The target is a bacterial DUF6434 domain-containing protein.

Target sequence: MAGRITPMSMVMTMADKRDWHSDPITSDTLIDGGYKTTQNVRRFFKAQIGDHFKFDRAFMAWMKSRQGATMGDAVREWCAREAGK

Starting antibody Fv, with heavy (HC) and light (LC) chains each numbered sequentially: VH: EVQLVQSGAEVKKPGASVKVSCKASGYDITFVNMHWVRQAPGQGLEWIGGIQGANGNTVYRRKFQGRVTMTADTSTSTVYMELSSLRSEDTAVYYCARETYIHGFDVWGQGTLVTVSS VL: DVQVTQSPSSLSASVGDRVTITCRSSQSVPVYNGYTYLSWYLHKPGKAPQLLIYEASNLASGVPDRFSGSGSGTDFTLTISSLQPEDFATYYCMQIQGTTYTFGQGTKVEIK

Here is the predicted structure of the unmutated complex.
């Protein structure tokens, strides 16, 4: 997989599937086909948004359907949904 | 409340090193990037470098490469910047700042004055 | 190396005036996945800098809507639609290119 232009870009070595339970998550991390809503994922969202972040069924479904989006895109999506309420 | 609290002012001689700490509260530093920015007297803001909380990886501005080291201790929610071989032009207020998904610095520490004088 | 130059270096204006500050990058600011990482900060003596605008045009939380940002490529603008007494400060843009974060030299805004 080719490198991407990102702030704080790192040399990426393409490896086996991500472990969503324990692998580090940043805003540039891609949602992959093995995505699972884990405690590590919840901690990521709380760090970006704050402790008021909560999953709901619609957002969980969105996450599972968005392979190839970044986790930063997911934060933006959640925030957009909250603003529309 | 998200907050960054830095260590106190330092006075150093040329050639010495300084290590400034930045303790985060209200969020998990593992999931964000942390940066150091300084302002020398009469000068603008200058980015020094940053560290990814997720993995400890660092990027430094070229002019500081070789004399700056940034580290993170996630167990104490603290990041550090050490600057060695100090010169008088390193006299500045040093700020830590966090970077979230927006890729801007949304929360800043209060600043740490480092004075380098003979 | 990217150079980021603000114009003007300083200005004086009256309360109620519209103020425009420009930020010019020597190289086009990359668009990563639809986002332009240019941000604006307010800095007052003795205080930490404050984020005003992120992603070129998005207003940061808690920032009054008299502040706005625009631009693309090499040229970006911060506008204060109606200057208030508390807007006396130095303003900085910052842009990201590759892994390098670069501030403009600053624009000092003084209230008459």
């Amino acid at each position: 997989m080719a490198g991407r232009i990102t702030p704080m870009s790192m040399v990426m070595t393409m490896a086996d599937k991500r472990d969503w339970h324990s692998d580090p998550i940043t805003s540039d991390t891609l949602i992959d086909g093995g995505y699972k809503t884990t405690q590590n994922v919840r901690r990521f969202f709380k760090a970006q948004i704050g402790d008021h972040f909560k999953f709901d069924r619609a957002f969980m479904a969105w996450m599972k359907s968005r392979q190839g989006a970044t986790m930063g895109d997911a934060v933006r999506e959640w925030c957009a949904r909250e603003a529309g309420k | 409340e998200v907050q960054l609290v830095q260590s106190g002012a330092e006075v150093k001689k040329p050639g010495a090193s300084v290590k400034v700490s930045c303790k985060a509260s209200g969020y998990d530093i593992t999931f964000v990037n942390m940066h150091w920015v300084r302002q020398a007297p009469g000068q603008g803001l200058e980015w020094i470098g940053g560290i990814q909380g997720a993995n400890g990886n660092t990027v430094y501005r070229r002019k500081f490469q070789g004399r700056v080291t940034m580290t993170a201790d996630t167990s104490t929610s603290t990041v550090y910047m050490e600057l060695s071989s100090l010169r008088s032009e390193d006299t500045a207020v040093y700020y830590c700042a966090r970077e979230t998904y927006i890729h801007g610095f949304d929360v800043w520490g209060q600043g740490t004055l480092v004075t380098v004088s003979s | 190396d990217v150079q980021v130059t603000q114009s003007p270096s300083s200005l004086s204006a009256s309360v109620g005036d519209r103020v425009t500050i420009t930020c010019r990058s020597s190289q086009s600011v990359p668009v990563y996945n639809g986002y332009t990482y240019l941000s604006w900060y307010l800095h007052k003596p003795g205080k930490a800098p404050q984020l005003l605008i992120y992603e070129a045009s998005n207003l940061a939380s808690g920032v009054p809507d008299r502040f706005s940002g625009s631009g693309s490529g090499t040229d970006f603008t911060l506008t204060i639609s109606s200057l208030q007494p508390e807007d006396f400060a130095t303003y900085y843009c910052m842009q990201i290119q590759g892994t390098t974060y670069t501030f403009g030299q600053g624009t000092k805004v003084e209230i008459k």

All structures and outcomes here are computed predictions, and none is a laboratory measurement.

The first variant carries LC G98V in CDR-L3, where the glycine only grazes target Thr6, Pro7 and Met8. The predicted effect on binding is favorable, and this variant becomes the incumbent, the design on which further mutations are made. The valine merely brushes target Pro7, while HC His103 and LC Tyr37 lose their packing against that proline, so the contacts do not explain the gain.

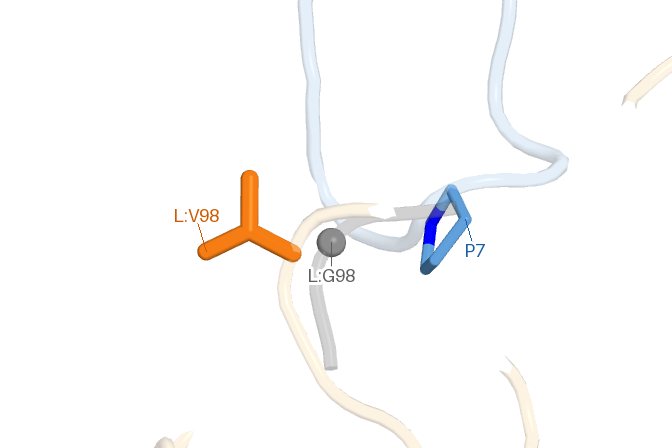
LC G98V beside target Pro7, with the old residue in gray, the new one in orange and the target in blue. Here and below, any dashes link polar atoms that lie close in one sampled model; the text follows the consensus of the predictions, so the two can differ.

HC Y101F alters a CDR-H3 tyrosine that lies against target Gln48, Val75 and Arg76 and hydrogen-bonds through its backbone to Gln48 and Arg76. With this mutation, the binder is expected to bind less avidly, and the incumbent stands. Phenylalanine keeps all those contacts, and LC Tyr32 gains one with target Gly3. The hydroxyl seems to contribute something the contacts do not reveal.

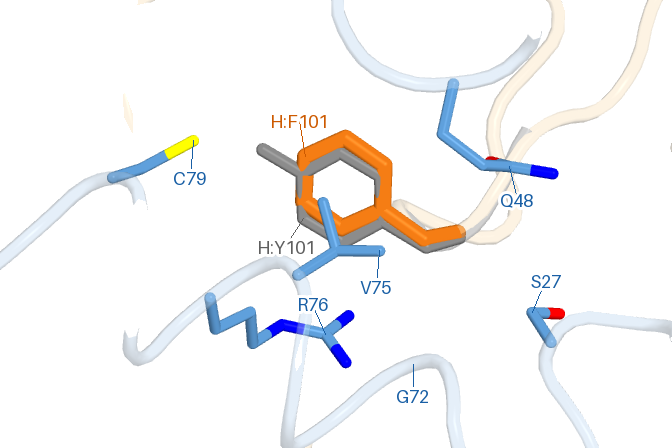
HC Y101F with target Gln48, Val75, Arg76 and their neighbors.

HC F31E/LC I96N changes both chains. In CDR-H1, Phe31 nestles among target Ile25, Asn40, Arg43, Phe44 and Ala47, with a backbone hydrogen bond to Gln48; in CDR-L3, Ile96 touches target Thr6. With the pair in place, the binder is predicted to fall far short of the incumbent, and no reliable binding geometry emerges. Putting a charge into the largely nonpolar site of HC Phe31 is a plausible cause, although the two mutations are not separated.

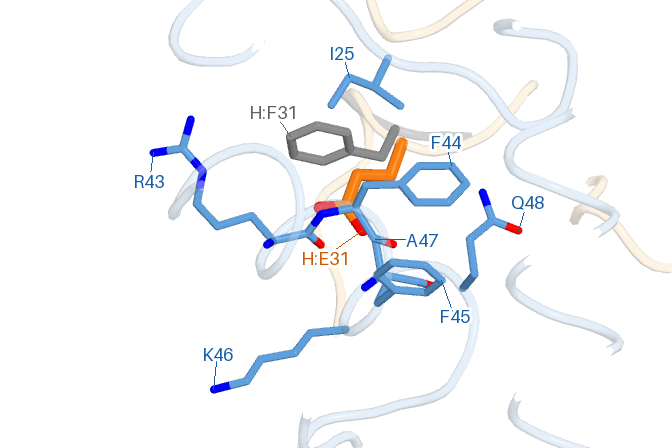
HC F31E, overlaid on the earlier design's pose, near target Ile25, Arg43, Phe44 and Ala47.

Consider HC D28N/F31N, which replaces the same phenylalanine along with a CDR-H1 aspartate that just reaches target Ala47. The pair greatly worsens predicted binding and is dropped. The binder cannot be placed with confidence. Loss of the aromatic ring is common to this variant and the previous one, though D28N may share the blame.

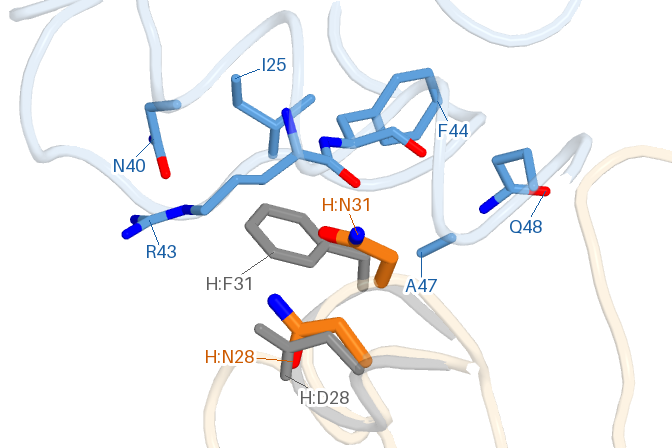
HC D28N/F31N, overlaid on the earlier design's pose, near target Asn40, Arg43, Phe44 and Ala47.

HC Q52I replaces a CDR-H2 glutamine that rests on target Met8 and hydrogen-bonds to its backbone. Once it is introduced, modelled binding is about as tight as before, and the incumbent is retained. Isoleucine meets target Val11 and Met12 instead. HC Asn57 gains a hydrogen bond to target Thr13, while LC Tyr35 loses one to target Asp73, so gains and losses may cancel.

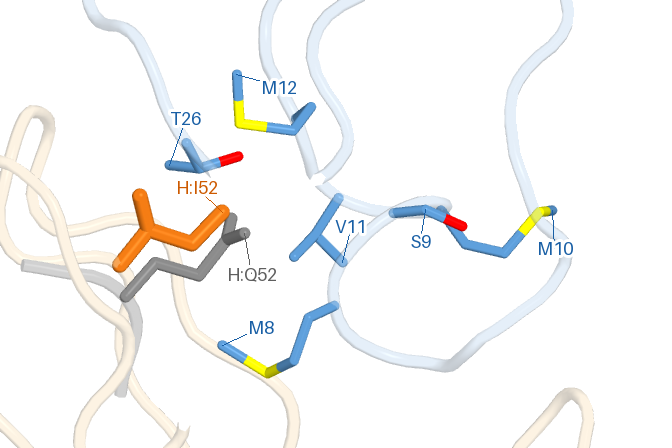
HC Q52I with target Met8, Val11 and Met12.

HC V59W enlarges a CDR-H2 valine that contacts target Pro7 and Met8. Its computed effect on binding is unfavorable, so valine stays. Tryptophan keeps only the Pro7 contact, suggesting that the bulky ring fits this target loop less well than a compact side chain.

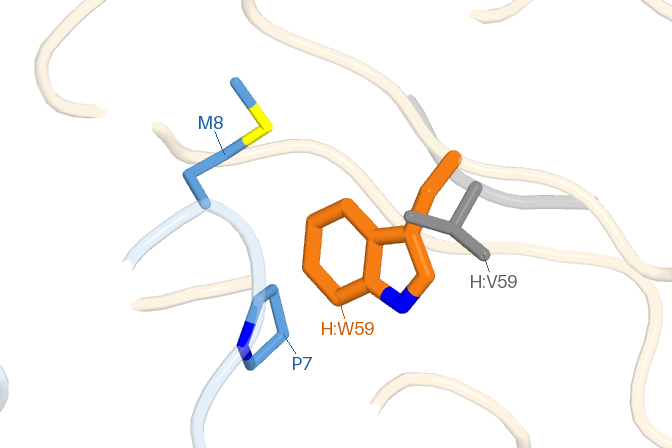
HC V59W beside target Pro7 and Met8.

HC F31H changes only the phenylalanine seated against target Ile25 and the helix bearing Phe44. With histidine there, the binder is predicted to bind far less avidly, and the mutation is discarded. No dependable pose is found. This variant isolates the position, and it suggests that a smaller, more polar ring cannot supply the hydrophobic packing the site needs.

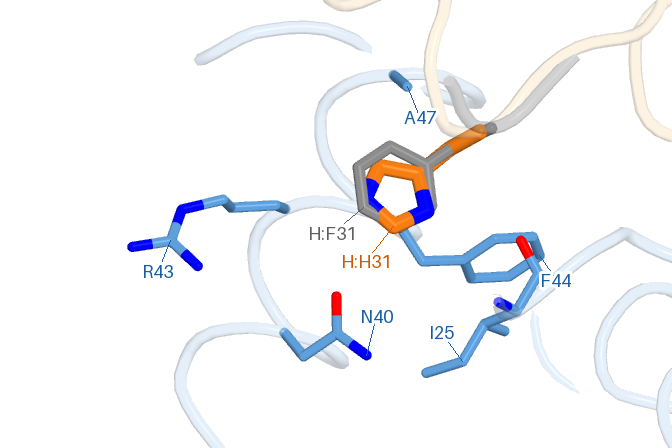
HC F31H among target Ile25, Asn40, Arg43, Phe44 and Ala47.

LC Y32R replaces a CDR-L1 tyrosine that leans on target Ile5. With arginine in place, the modelled binder underperforms the incumbent by a wide margin, so tyrosine remains. The complex has no well-defined arrangement. A flexible, charged side chain is probably a poor substitute for a flat ring against this nonpolar residue.

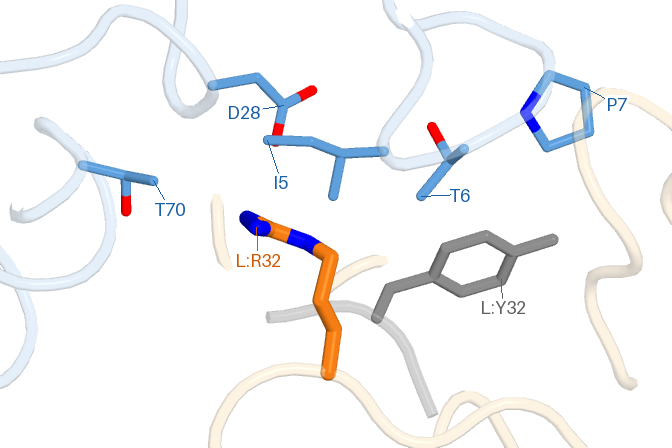
LC Y32R, overlaid on the earlier design's pose, near target Ile5, Thr6 and Pro7.

Consider next HC Y101Q, at the tyrosine that spans target Gln48, Val75 and Arg76. It sharply worsens predicted binding and is set aside, with no trustworthy pose to inspect. Glutamine could in principle make the same backbone hydrogen bonds, so the likely loss is the ring's broad packing surface. The milder penalty for phenylalanine fits that reading.

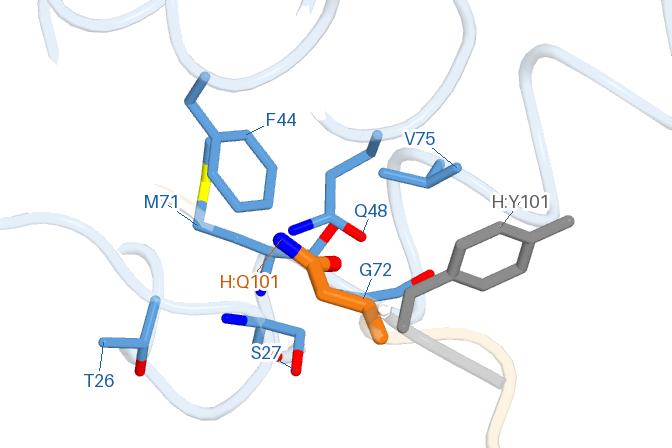
HC Y101Q, overlaid on the earlier design's pose, near target Phe44, Gln48 and Val75.

HC T30R/F31Y alters adjacent CDR-H1 residues: Thr30 has no steady target contact, while Phe31 fills the site between target Ile25 and the Phe44 helix. Once the pair is introduced, the binder is predicted to bind more tightly and becomes the incumbent.

HC Tyr31 preserves the packing and the backbone hydrogen bond, and adds hydrogen bonds to target Asn40 and Arg43. HC Arg30 brings a like charge near target Arg43, and LC Tyr35 loses its hydrogen bond to target Asp73. The added hydroxyl plausibly outweighs these costs, but neither mutation is tested alone, so the credit belongs to the pair.

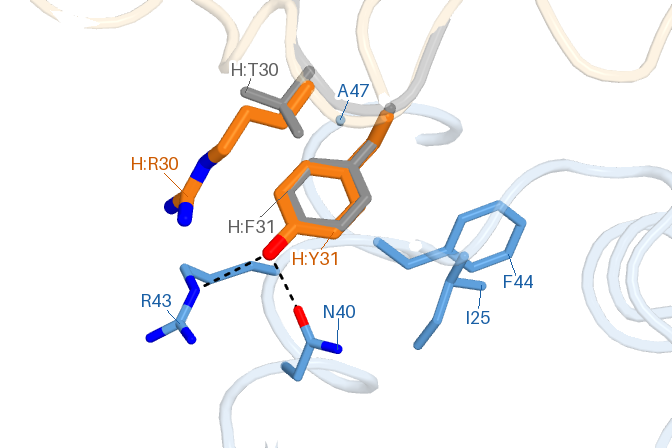
HC T30R/F31Y with target Ile25, Asn40, Arg43, Phe44 and Ala47.

HC Q52Y/T58M lies in CDR-H2, where Gln52 touches target Met8 and Thr58 makes no lasting contact. The predicted effect on binding is strongly unfavorable, and neither mutation is kept. Tyrosine still meets target Met8 and methionine finds no steady partner, but the binder shifts on the target. Since isoleucine was tolerated at HC position 52, the larger ring may force the shift, though T58M could also disturb the loop.

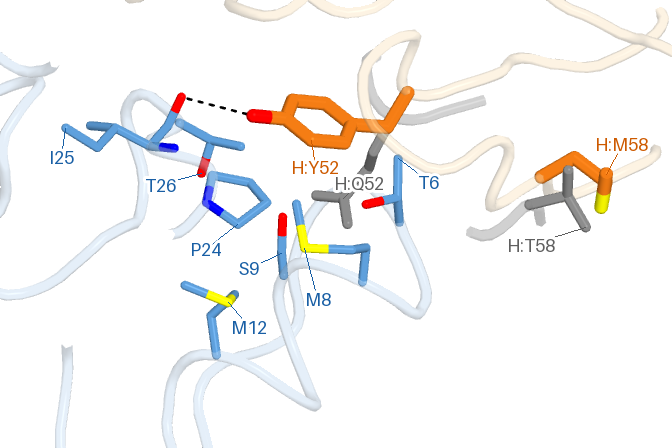
HC Q52Y/T58M with target Met8, Met12 and nearby residues.

HC N33D puts a negative charge on a CDR-H1 residue that lies against target Met8. With this mutation, the binder is expected to bind more avidly, and it becomes the incumbent. The aspartate contacts target Met1 instead, and HC Val32 now presses against target Ala47. No salt bridge to the aspartate appears, so the gain may come from a reseating of the target's N-terminal segment and a closer fit of CDR-H1.

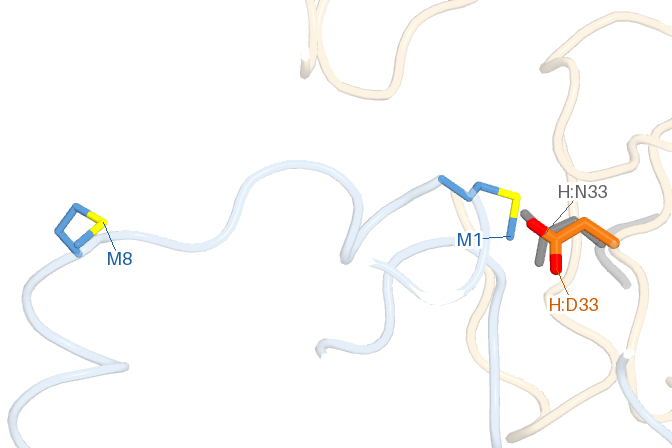
HC N33D with target Met1 and Met8.

HC T100Y replaces a CDR-H3 threonine in glancing contact with target Gln48. With it in place, the binder is predicted to trail far behind the incumbent, which is kept. No convincing pose results. There is perhaps too little room for a large ring so near the target glutamine that both HC Tyr31 and HC Tyr101 engage.

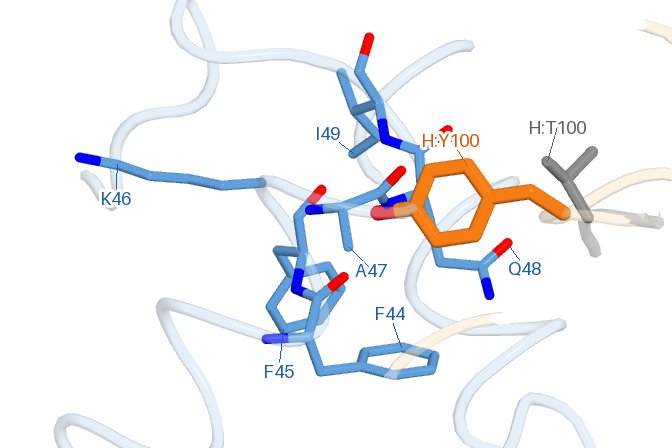
HC T100Y, overlaid on the earlier design's pose, near target Phe44, Ala47 and Gln48.

Consider HC R98F, at the base of CDR-H3, where the arginine scarcely reaches target Ala47. It greatly worsens computed binding and is rejected. The binder's placement becomes uncertain, which so slight a contact does not explain. Arginine here often supports the shape of CDR-H3 in antibodies, so the damage may be indirect.

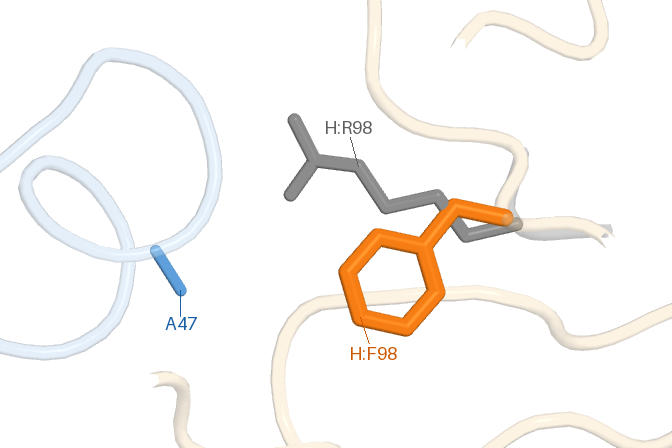
HC R98F, overlaid on the earlier design's pose, near target Ala47.

HC G50L/A54L enlarges two CDR-H2 residues: Gly50 grazes target Met1, and Ala54 skims target Pro24, Ile25 and Thr26. Once both leucines are introduced, predicted binding becomes far weaker, and the incumbent stands. HC Leu54 settles against target Pro24, HC Leu50 has no steady target partner, and the binder changes position. Crowding by either or both is a reasonable inference.

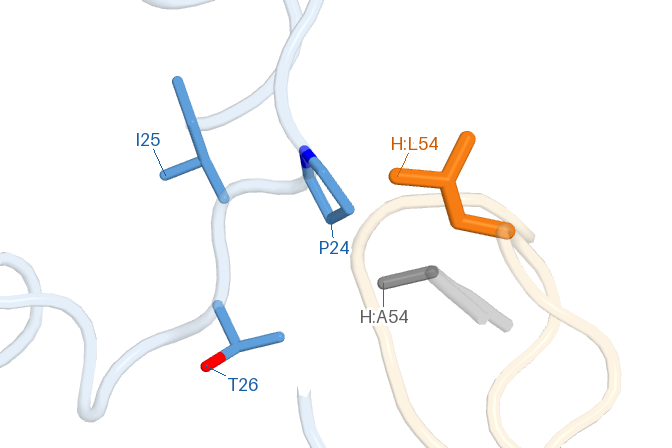
HC A54L beside target Pro24, Ile25 and Thr26.

The best design overall combines HC T30R/F31Y/N33D with LC G98V. It has a confidently modelled interface and is predicted to bind far better than the starting Fv.

Final sequence: VH: EVQLVQSGAEVKKPGASVKVSCKASGYDIRYVDMHWVRQAPGQGLEWIGGIQGANGNTVYRRKFQGRVTMTADTSTSTVYMELSSLRSEDTAVYYCARETYIHGFDVWGQGTLVTVSS VL: DVQVTQSPSSLSASVGDRVTITCRSSQSVPVYNGYTYLSWYLHKPGKAPQLLIYEASNLASGVPDRFSGSGSGTDFTLTISSLQPEDFATYYCMQIQVTTYTFGQGTKVEIK

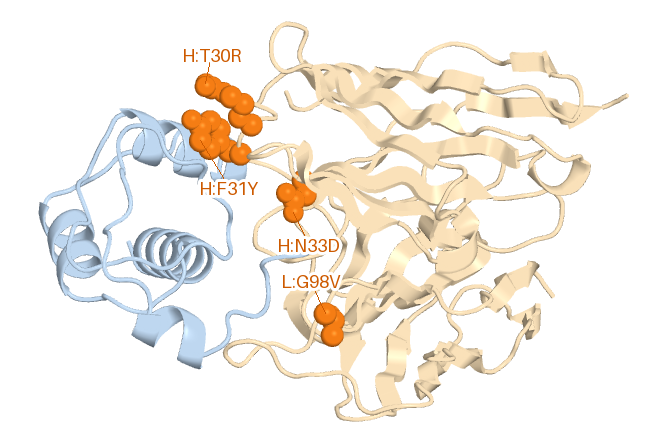
The whole final complex, with the target in pale blue, the binder in pale orange and the side chains that differ from the start as orange spheres.

Against this target, the predictions favor two aromatic anchors on the helices. HC position 31 needs a six-membered ring against target Arg43, Phe44 and Ala47; tyrosine, which also hydrogen-bonds to target Asn40, does best, at least alongside HC Arg30. HC position 101, against target Gln48, Val75 and Arg76, prefers tyrosine to phenylalanine, and either to glutamine. The best design also retains a salt bridge from LC Glu55 to target Arg76 and a hydrogen bond from LC Asn33 to target Asp73, though no variant tests either.

Along the target's N-terminal segment, whose modelled contacts vary between designs, the predictions favor tyrosine at LC position 32, valine at LC 98, aspartate at HC 33 and the compact valine at HC 59, while HC 52 tolerates glutamine or isoleucine. They argue against trading the interface tyrosines for charged or smaller polar residues, replacing HC Arg98 with an aromatic ring, and adding much bulk at HC Thr100 or in CDR-H2.